# A minibinder against a Vagococcus iron-sulfur cluster biosynthesis protein

Our target was an iron-sulfur cluster biosynthesis family protein from Vagococcus, or possibly one domain of it. The site ran from a glutamate-bearing helix through a proline-containing loop, with a second loop alongside.

Target sequence: MRLTITEAVLEKLGEKITPDAALYLDFIDGDSPGYQGAISCTLAVAFRFLIVTEDKEQPAFDLYQTKLTSNVGEIGVKASSLRYLEDEMRLDFNPSTYRYQLKGDSGILADQVAIECM

The starting binder, a helical protein of 65 residues: QRLSPRERERALLLFFILARLYLKKNGRMDAAFYRRIRSYLEKWGFSEREYERFIRRFREALRAQ

Here is the predicted structure of the unmutated complex.
């Protein structure tokens, strides 16, 4: 399972992705850091791309043991999130809406992805 | 800052991506380009020899296009 970060996204985020960062694609639910008890169907944004440089050892990240391959290294996901993902995905930027999008072979998987540095 | 062996491998991939993006924005490999890339590698603990090897590989990759 692969996530490609497009050139458009890298132009916006490249320097934020540091060599020591832990990277996650997070389908946001009650198990996600900062969203304890949250229900994903009530959130305005269902996905976030996490760039973590501080507190990387916090217990909430223990759930993100499944790894995607990518052009920027390994990206952690929760096993429970796999049902929403596809084998070949892209994190892309839509300049018309000024939004990040998660795309797969079937089309747009999420029309808005939050970028979060922590 | 010290990187683990796995982090060092990822760092070189990221440096290659960033160098390519910066070259595209800057338009040429001038002194400012080399200084920026060198400074970034030094920040993450890469030696002058590793920088020189990186630049050589980067130039070779550009020629292959």
């Amino acid at each position: 399972m692969r996530l490609t970060i497009t050139e458009a996204v890298l132009e916006k985020l490249g320097e934020k992705i540091t060599p020591d960062a832990a990277l996650y694609l997070d389908f946001i639910d009650g198990d996600s850091p900062g969203y304890q008890g949250a229900i994903s169907c009530t959130l305005a944004v269902a996905f976030r791309f996490l760039i973590v440089t501080e507190d990387k050892e916090q217990p909430a990240f223990d759930l993100y043991q499944t790894k995607l391959t990518s052009n920027v290294g390994e990206i952690g996901v929760k096993a429970s999130s796999l049902r929403y993902l596809e084998d070949e995905m892209r994190l892309d930027f839509n300049p018309s809406t000024y939004r990040y999008q998660l795309k797969g072979d079937s089309g747009i998987l999420a029309d808005q992805v939050a970028i979060e540095c922590m | 800052q010290r990187l683990s062996p796995r982090e060092r491998e990822r760092a070189l991939l990221l440096f290659f991506i960033l160098a390519r993006l910066y070259l595209k924005k800057n338009g040429r490999m001038d002194a400012a380009f080399y200084r920026r890339i060198r400074s970034y590698l030094e920040k993450w603990g890469f030696s002058e020899r590793e920088y020189e090897r990186f630049i050589r590989r980067f130039r070779e990759a550009l020629r292959a296009q």

All structures and binding outcomes here were computational estimates, and none was measured. Each step made one or more swaps in the best design so far. Residues belong to the binder unless marked as the target's.

## The target's loops and acidic helix

The first step combined L3F, A11V and F15Y. All three original residues lay against target P19, and L3 also touched target D20. The modelled interface deteriorated, and the binder could not be placed reliably. Three larger side chains may have crowded the proline, though no single swap could be blamed.

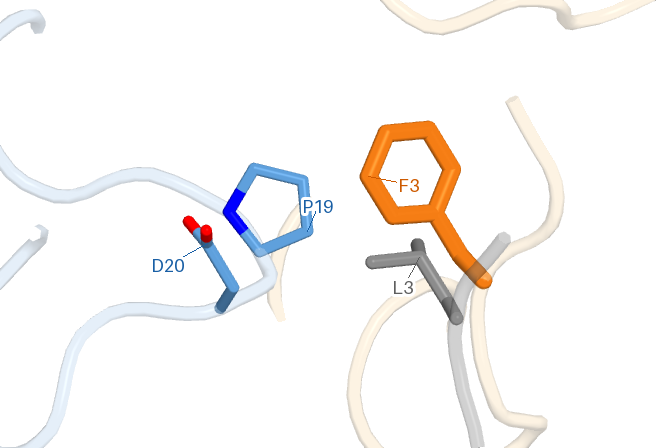
L3F beside target P19 and D20, with the old side chain gray, the new one orange and target residues blue. In every panel, a dashed line is a polar contact in that particular model; the text counts only contacts that most of the models share.

Next came R10Q. The arginine hydrogen-bonded to the backbone of target P19 and A21 and rested on target V72 and G73. The calculation disfavored the swap and found no convincing arrangement. Glutamine, shorter and neutral, probably could not bridge the two loops.

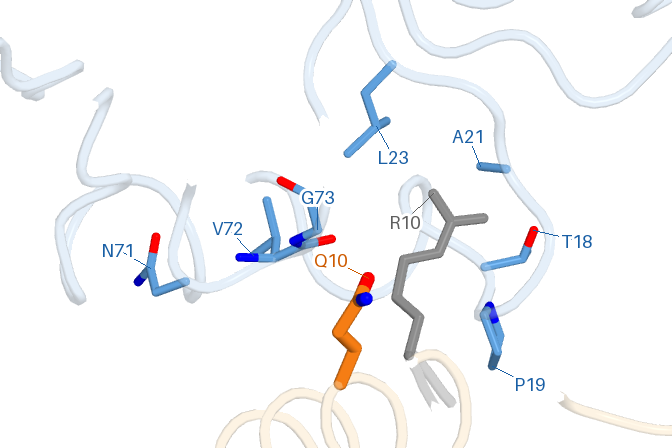
R10Q with target P19, A21, V72 and G73.

L3G removed the side chain that reached from the binder's opening loop to target P19 and D20. The modelled interface deteriorated, leaving the docking uncertain. Lost packing or glycine's extra flexibility could have been responsible.

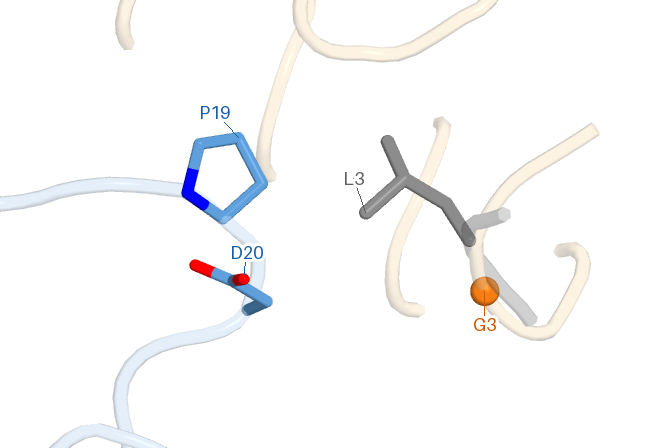
L3G next to target P19 and D20.

Over at the target's helix, K24N replaced a lysine that formed salt bridges with target E7 and E11. The prediction was essentially unchanged. Asparagine only grazed target E7, and R10 lost its hydrogen bond to target P19. Those salt bridges apparently added little, and the starting design was kept.

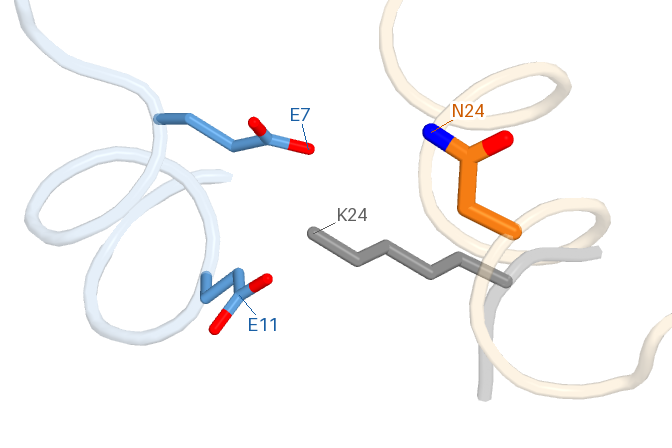
K24N facing target E7 and E11.

R10N returned to the arginine spanning target P19, A21, V72 and G73. This swap was disfavored by the calculation, with no dependable placement. As with glutamine, a neutral amide seemed a poor substitute for arginine's reach and charge.

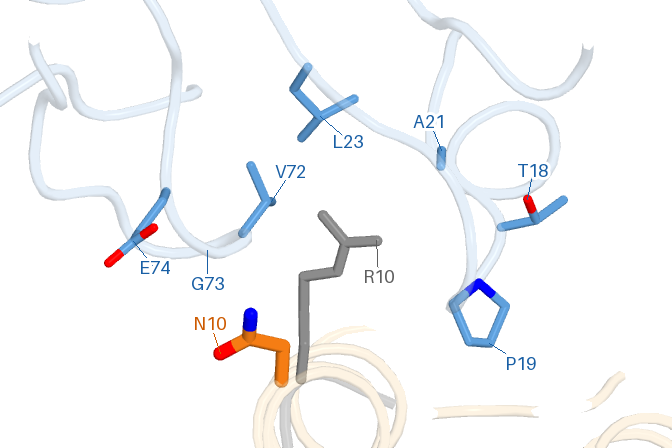
R10N among target P19, A21, V72 and G73.

R6P, E7D and L21R arrived together. R6 had no lasting target contact, binder E7 touched target D20 and paired with target K56, and L21 lay against target E7 and L10. The modelled interface deteriorated, and no clear binding mode emerged. Proline may have disturbed the binder's first helix, or arginine may have suited target L10 poorly.

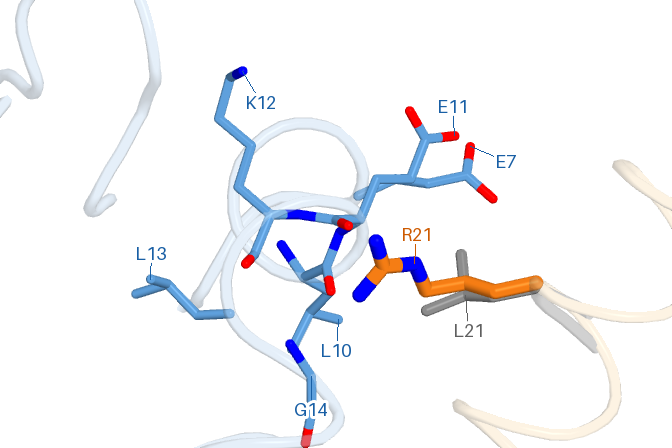
L21R, overlaid on the earlier design's pose, near target E7, L10 and E11.

The following step joined L3Q, I17L and L18A. L3 touched target P19 and D20, binder I17 met target L10, and L18 covered target G14 and E15. The calculation disfavored the trio and could not position it confidently. Loss of nonpolar surface was a plausible cause.

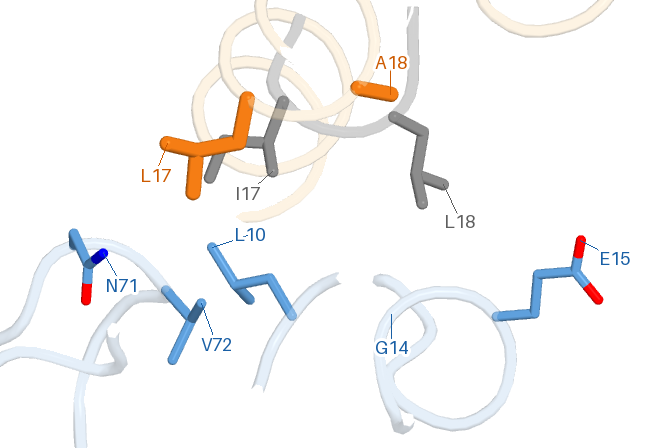
I17L and L18A with target L10, G14, E15 and V72.

## Around target D20 and L10

E7M changed the binder glutamate that touched target D20 and formed a salt bridge with target K56. The modelled interface held about level, and the swap was not kept. Methionine still lay against target D20, suggesting that the salt bridge was dispensable.

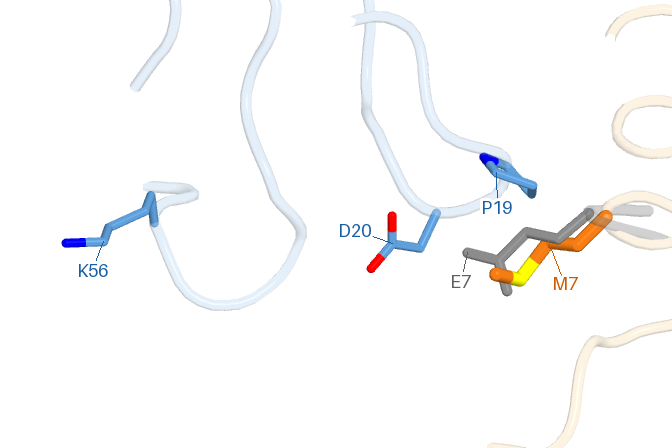
E7M near target P19, D20 and K56.

Then came L3E, I17V and R20Q. L3 contacted target P19 and D20, binder I17 touched target L10, and R20 paired with target E7. The modelled interface deteriorated, with no trustworthy geometry to inspect. Repulsion from target D20, reduced packing and a missing salt bridge were all possible reasons.

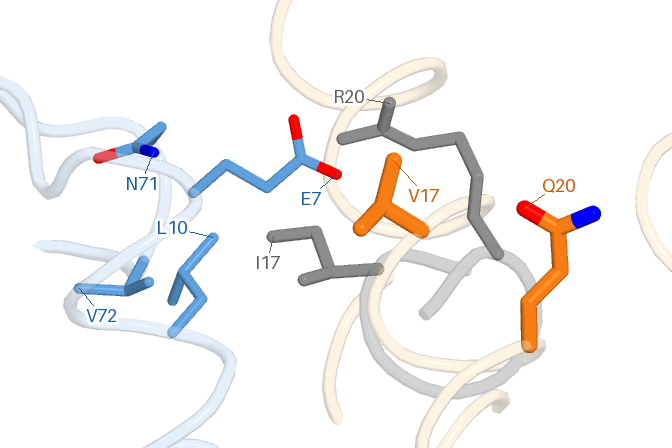
I17V and R20Q with target E7, L10 and V72.

E7R reversed the charge of the binder residue beside target D20 and K56. The calculation showed no real preference, so the starting design stayed. Arginine hydrogen-bonded to the backbone of target A21. Charge seemed to matter little at this position.

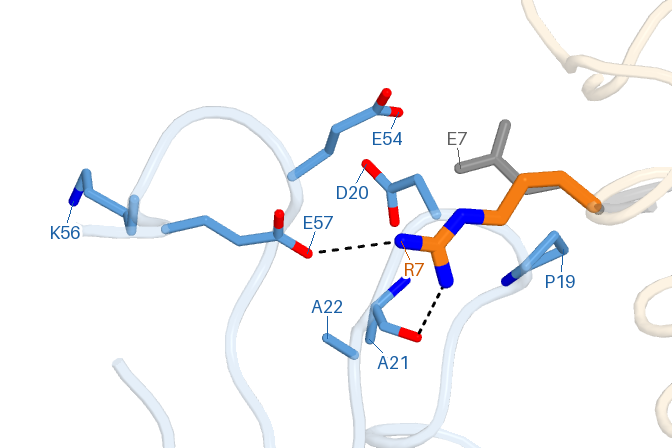
E7R with target D20, A21 and K56.

E7Y put an aromatic ring in place of that same glutamate, the partner of target D20 and K56. The modelled interface improved, and this became the best design so far. Tyrosine lay across both target P19 and D20.

Its neighbours shifted too. R10 gained packing against target P19, L13 against target V72, and L14 against target T18. Meanwhile L3 and F15 left target P19, and L14 left target V72. Aromatic rings often pack well on proline, which may explain why tyrosine helped where methionine and arginine had not.

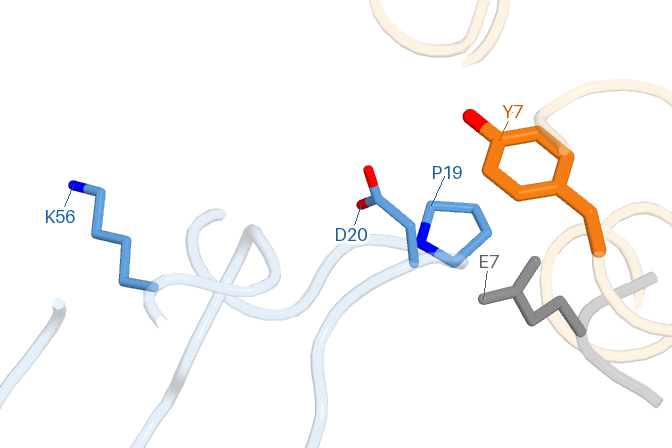
E7Y beside target P19, D20 and K56.

From that design, the next step made Y7E, L18I and L21I. Y7 covered target P19 and D20, L18 touched target G14, and L21 met target E7 and L10. The combination was disfavored by the calculation.

The restored glutamate contacted target D20 alone, I18 only brushed target E15, and I21 sat against target L10 and E11. Among other shifts, L13 left target V72 and Y40 lost a hydrogen bond to target E15. Giving up the ring probably contributed, though the isoleucines may have too.

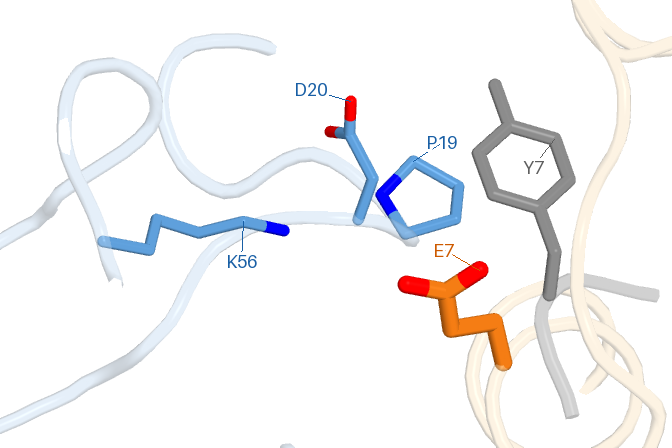
Y7E near target P19, D20 and K56.

## The target loop from G14 to P19

With Y7 still in place, W44F altered a tryptophan on the binder's second helix that rested against target T18 and P19. The modelled interface deteriorated sharply, and the binder had no reliable placement. Phenylalanine's smaller ring perhaps could not reach or cover the loop.

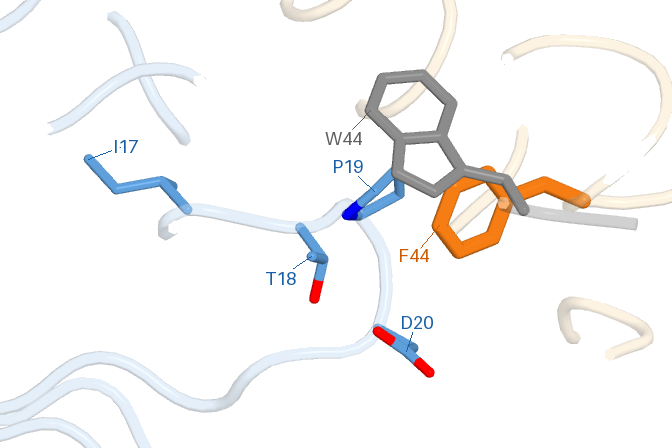
W44F with target I17, T18, P19 and D20.

R10L replaced an arginine that now lay on target P19 and hydrogen-bonded to the backbone of target P19 and V72. The calculation strongly disfavored it, giving no credible docking. Leucine's side chain cannot form hydrogen bonds, and all three replacements pointed to a need for a long, charged donor.

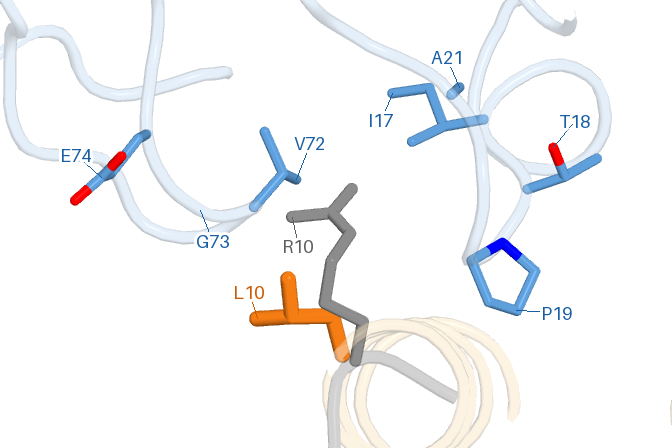
R10L, overlaid on the earlier design's pose, with target P19, A21 and V72.

R36S shortened the second-helix residue that formed a salt bridge with target E15. A large deterioration of the modelled interface followed, and the arrangement became uncertain. Serine has neither the length nor the charge for that pairing, which seemed to matter far more than those of K24.

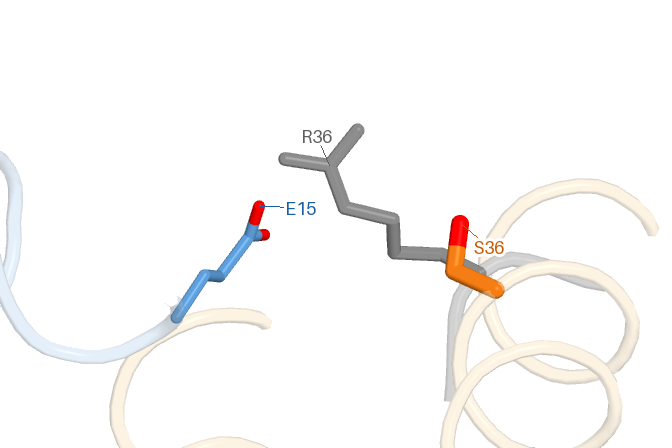
R36S, overlaid on the earlier design's pose, opposite target E15.

Another step grouped L14A, L18M and R36N. L14 nestled against target I17, T18 and P19, L18 touched target G14, and R36 paired with target E15. The set was heavily disfavored by the calculation, without a well-defined complex. Losing R36 might have been enough, although alanine could also have left a gap at position 14.

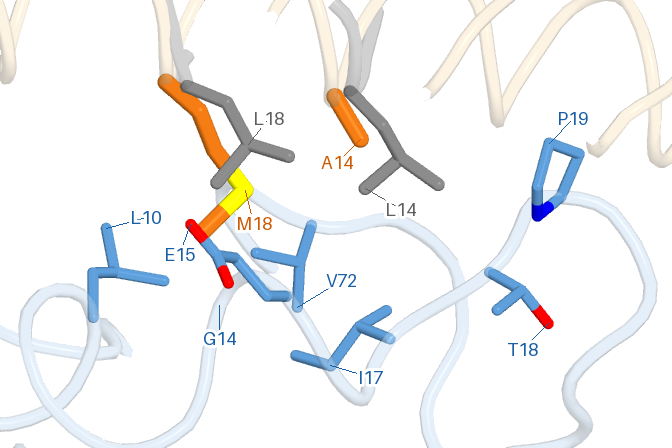
L14A and L18M, overlaid on the earlier design's pose, with target G14, I17, T18 and P19.

L18Y, Y40L and R53E were then made together. L18 touched target G14, Y40 lay against and hydrogen-bonded to target E15, and R53, on the third helix, had no persistent target contact. The modelled interface improved greatly, and all three swaps were kept.

Y18 rested on target E15 and hydrogen-bonded to the backbone of target I17. L40 kept the packing against target E15, while Y22 gained both packing and a hydrogen bond there. K24 added packing against target E7, and E53 made no steady contact. The new backbone bond and the rearrangement around target E15 plausibly explained the gain, but no swap was tested alone.

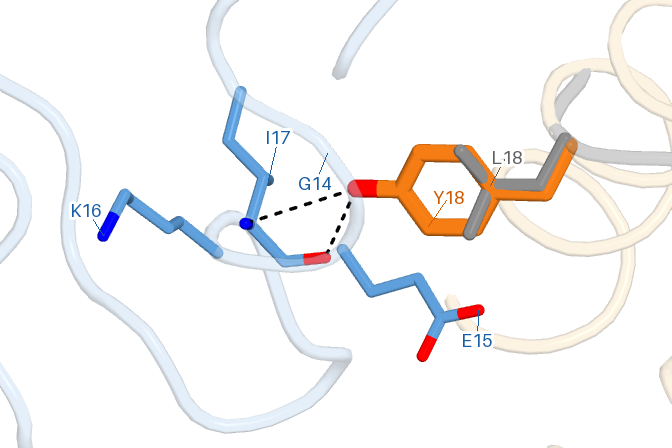
L18Y alongside target G14, E15, K16 and I17.

## The interface as a whole

The overall best design carried E7Y, L18Y, Y40L and R53E. The calculation favored it far above the start and modelled its interface with confidence.

Its sequence: QRLSPRYRERALLLFFIYARLYLKKNGRMDAAFYRRIRSLLEKWGFSEREYEEFIRRFREALRAQ

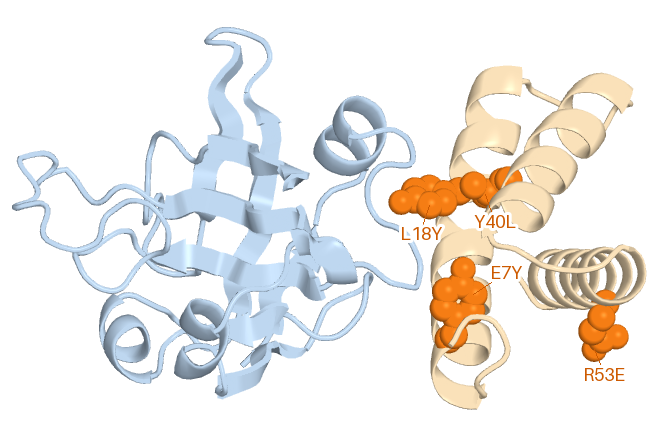
The final complex, with the target pale blue, the binder pale orange and side chains that differ from the start as orange spheres.

So what did this target want? Around target P19, the predictions favored broad aromatic side chains, with tyrosine at binder position 7 and tryptophan at 44. They also favored arginine at 10, which reached the backbone of both target loops.

At target E15, they favored a salt bridge from R36, accompanied in the best model by Y18, Y22 and L40. Nonpolar binder residues L13, L14, I17 and L21 covered target L10, I17 and V72, though their individual contributions were never isolated.

The predictions disfavored shrinking W44, replacing R10 or R36 with shorter neutral residues, and, in the starting design, stripping away the L3 side chain. They were largely indifferent to charge at positions 7 and 24, so the worth of a salt bridge appeared to depend on where it sat.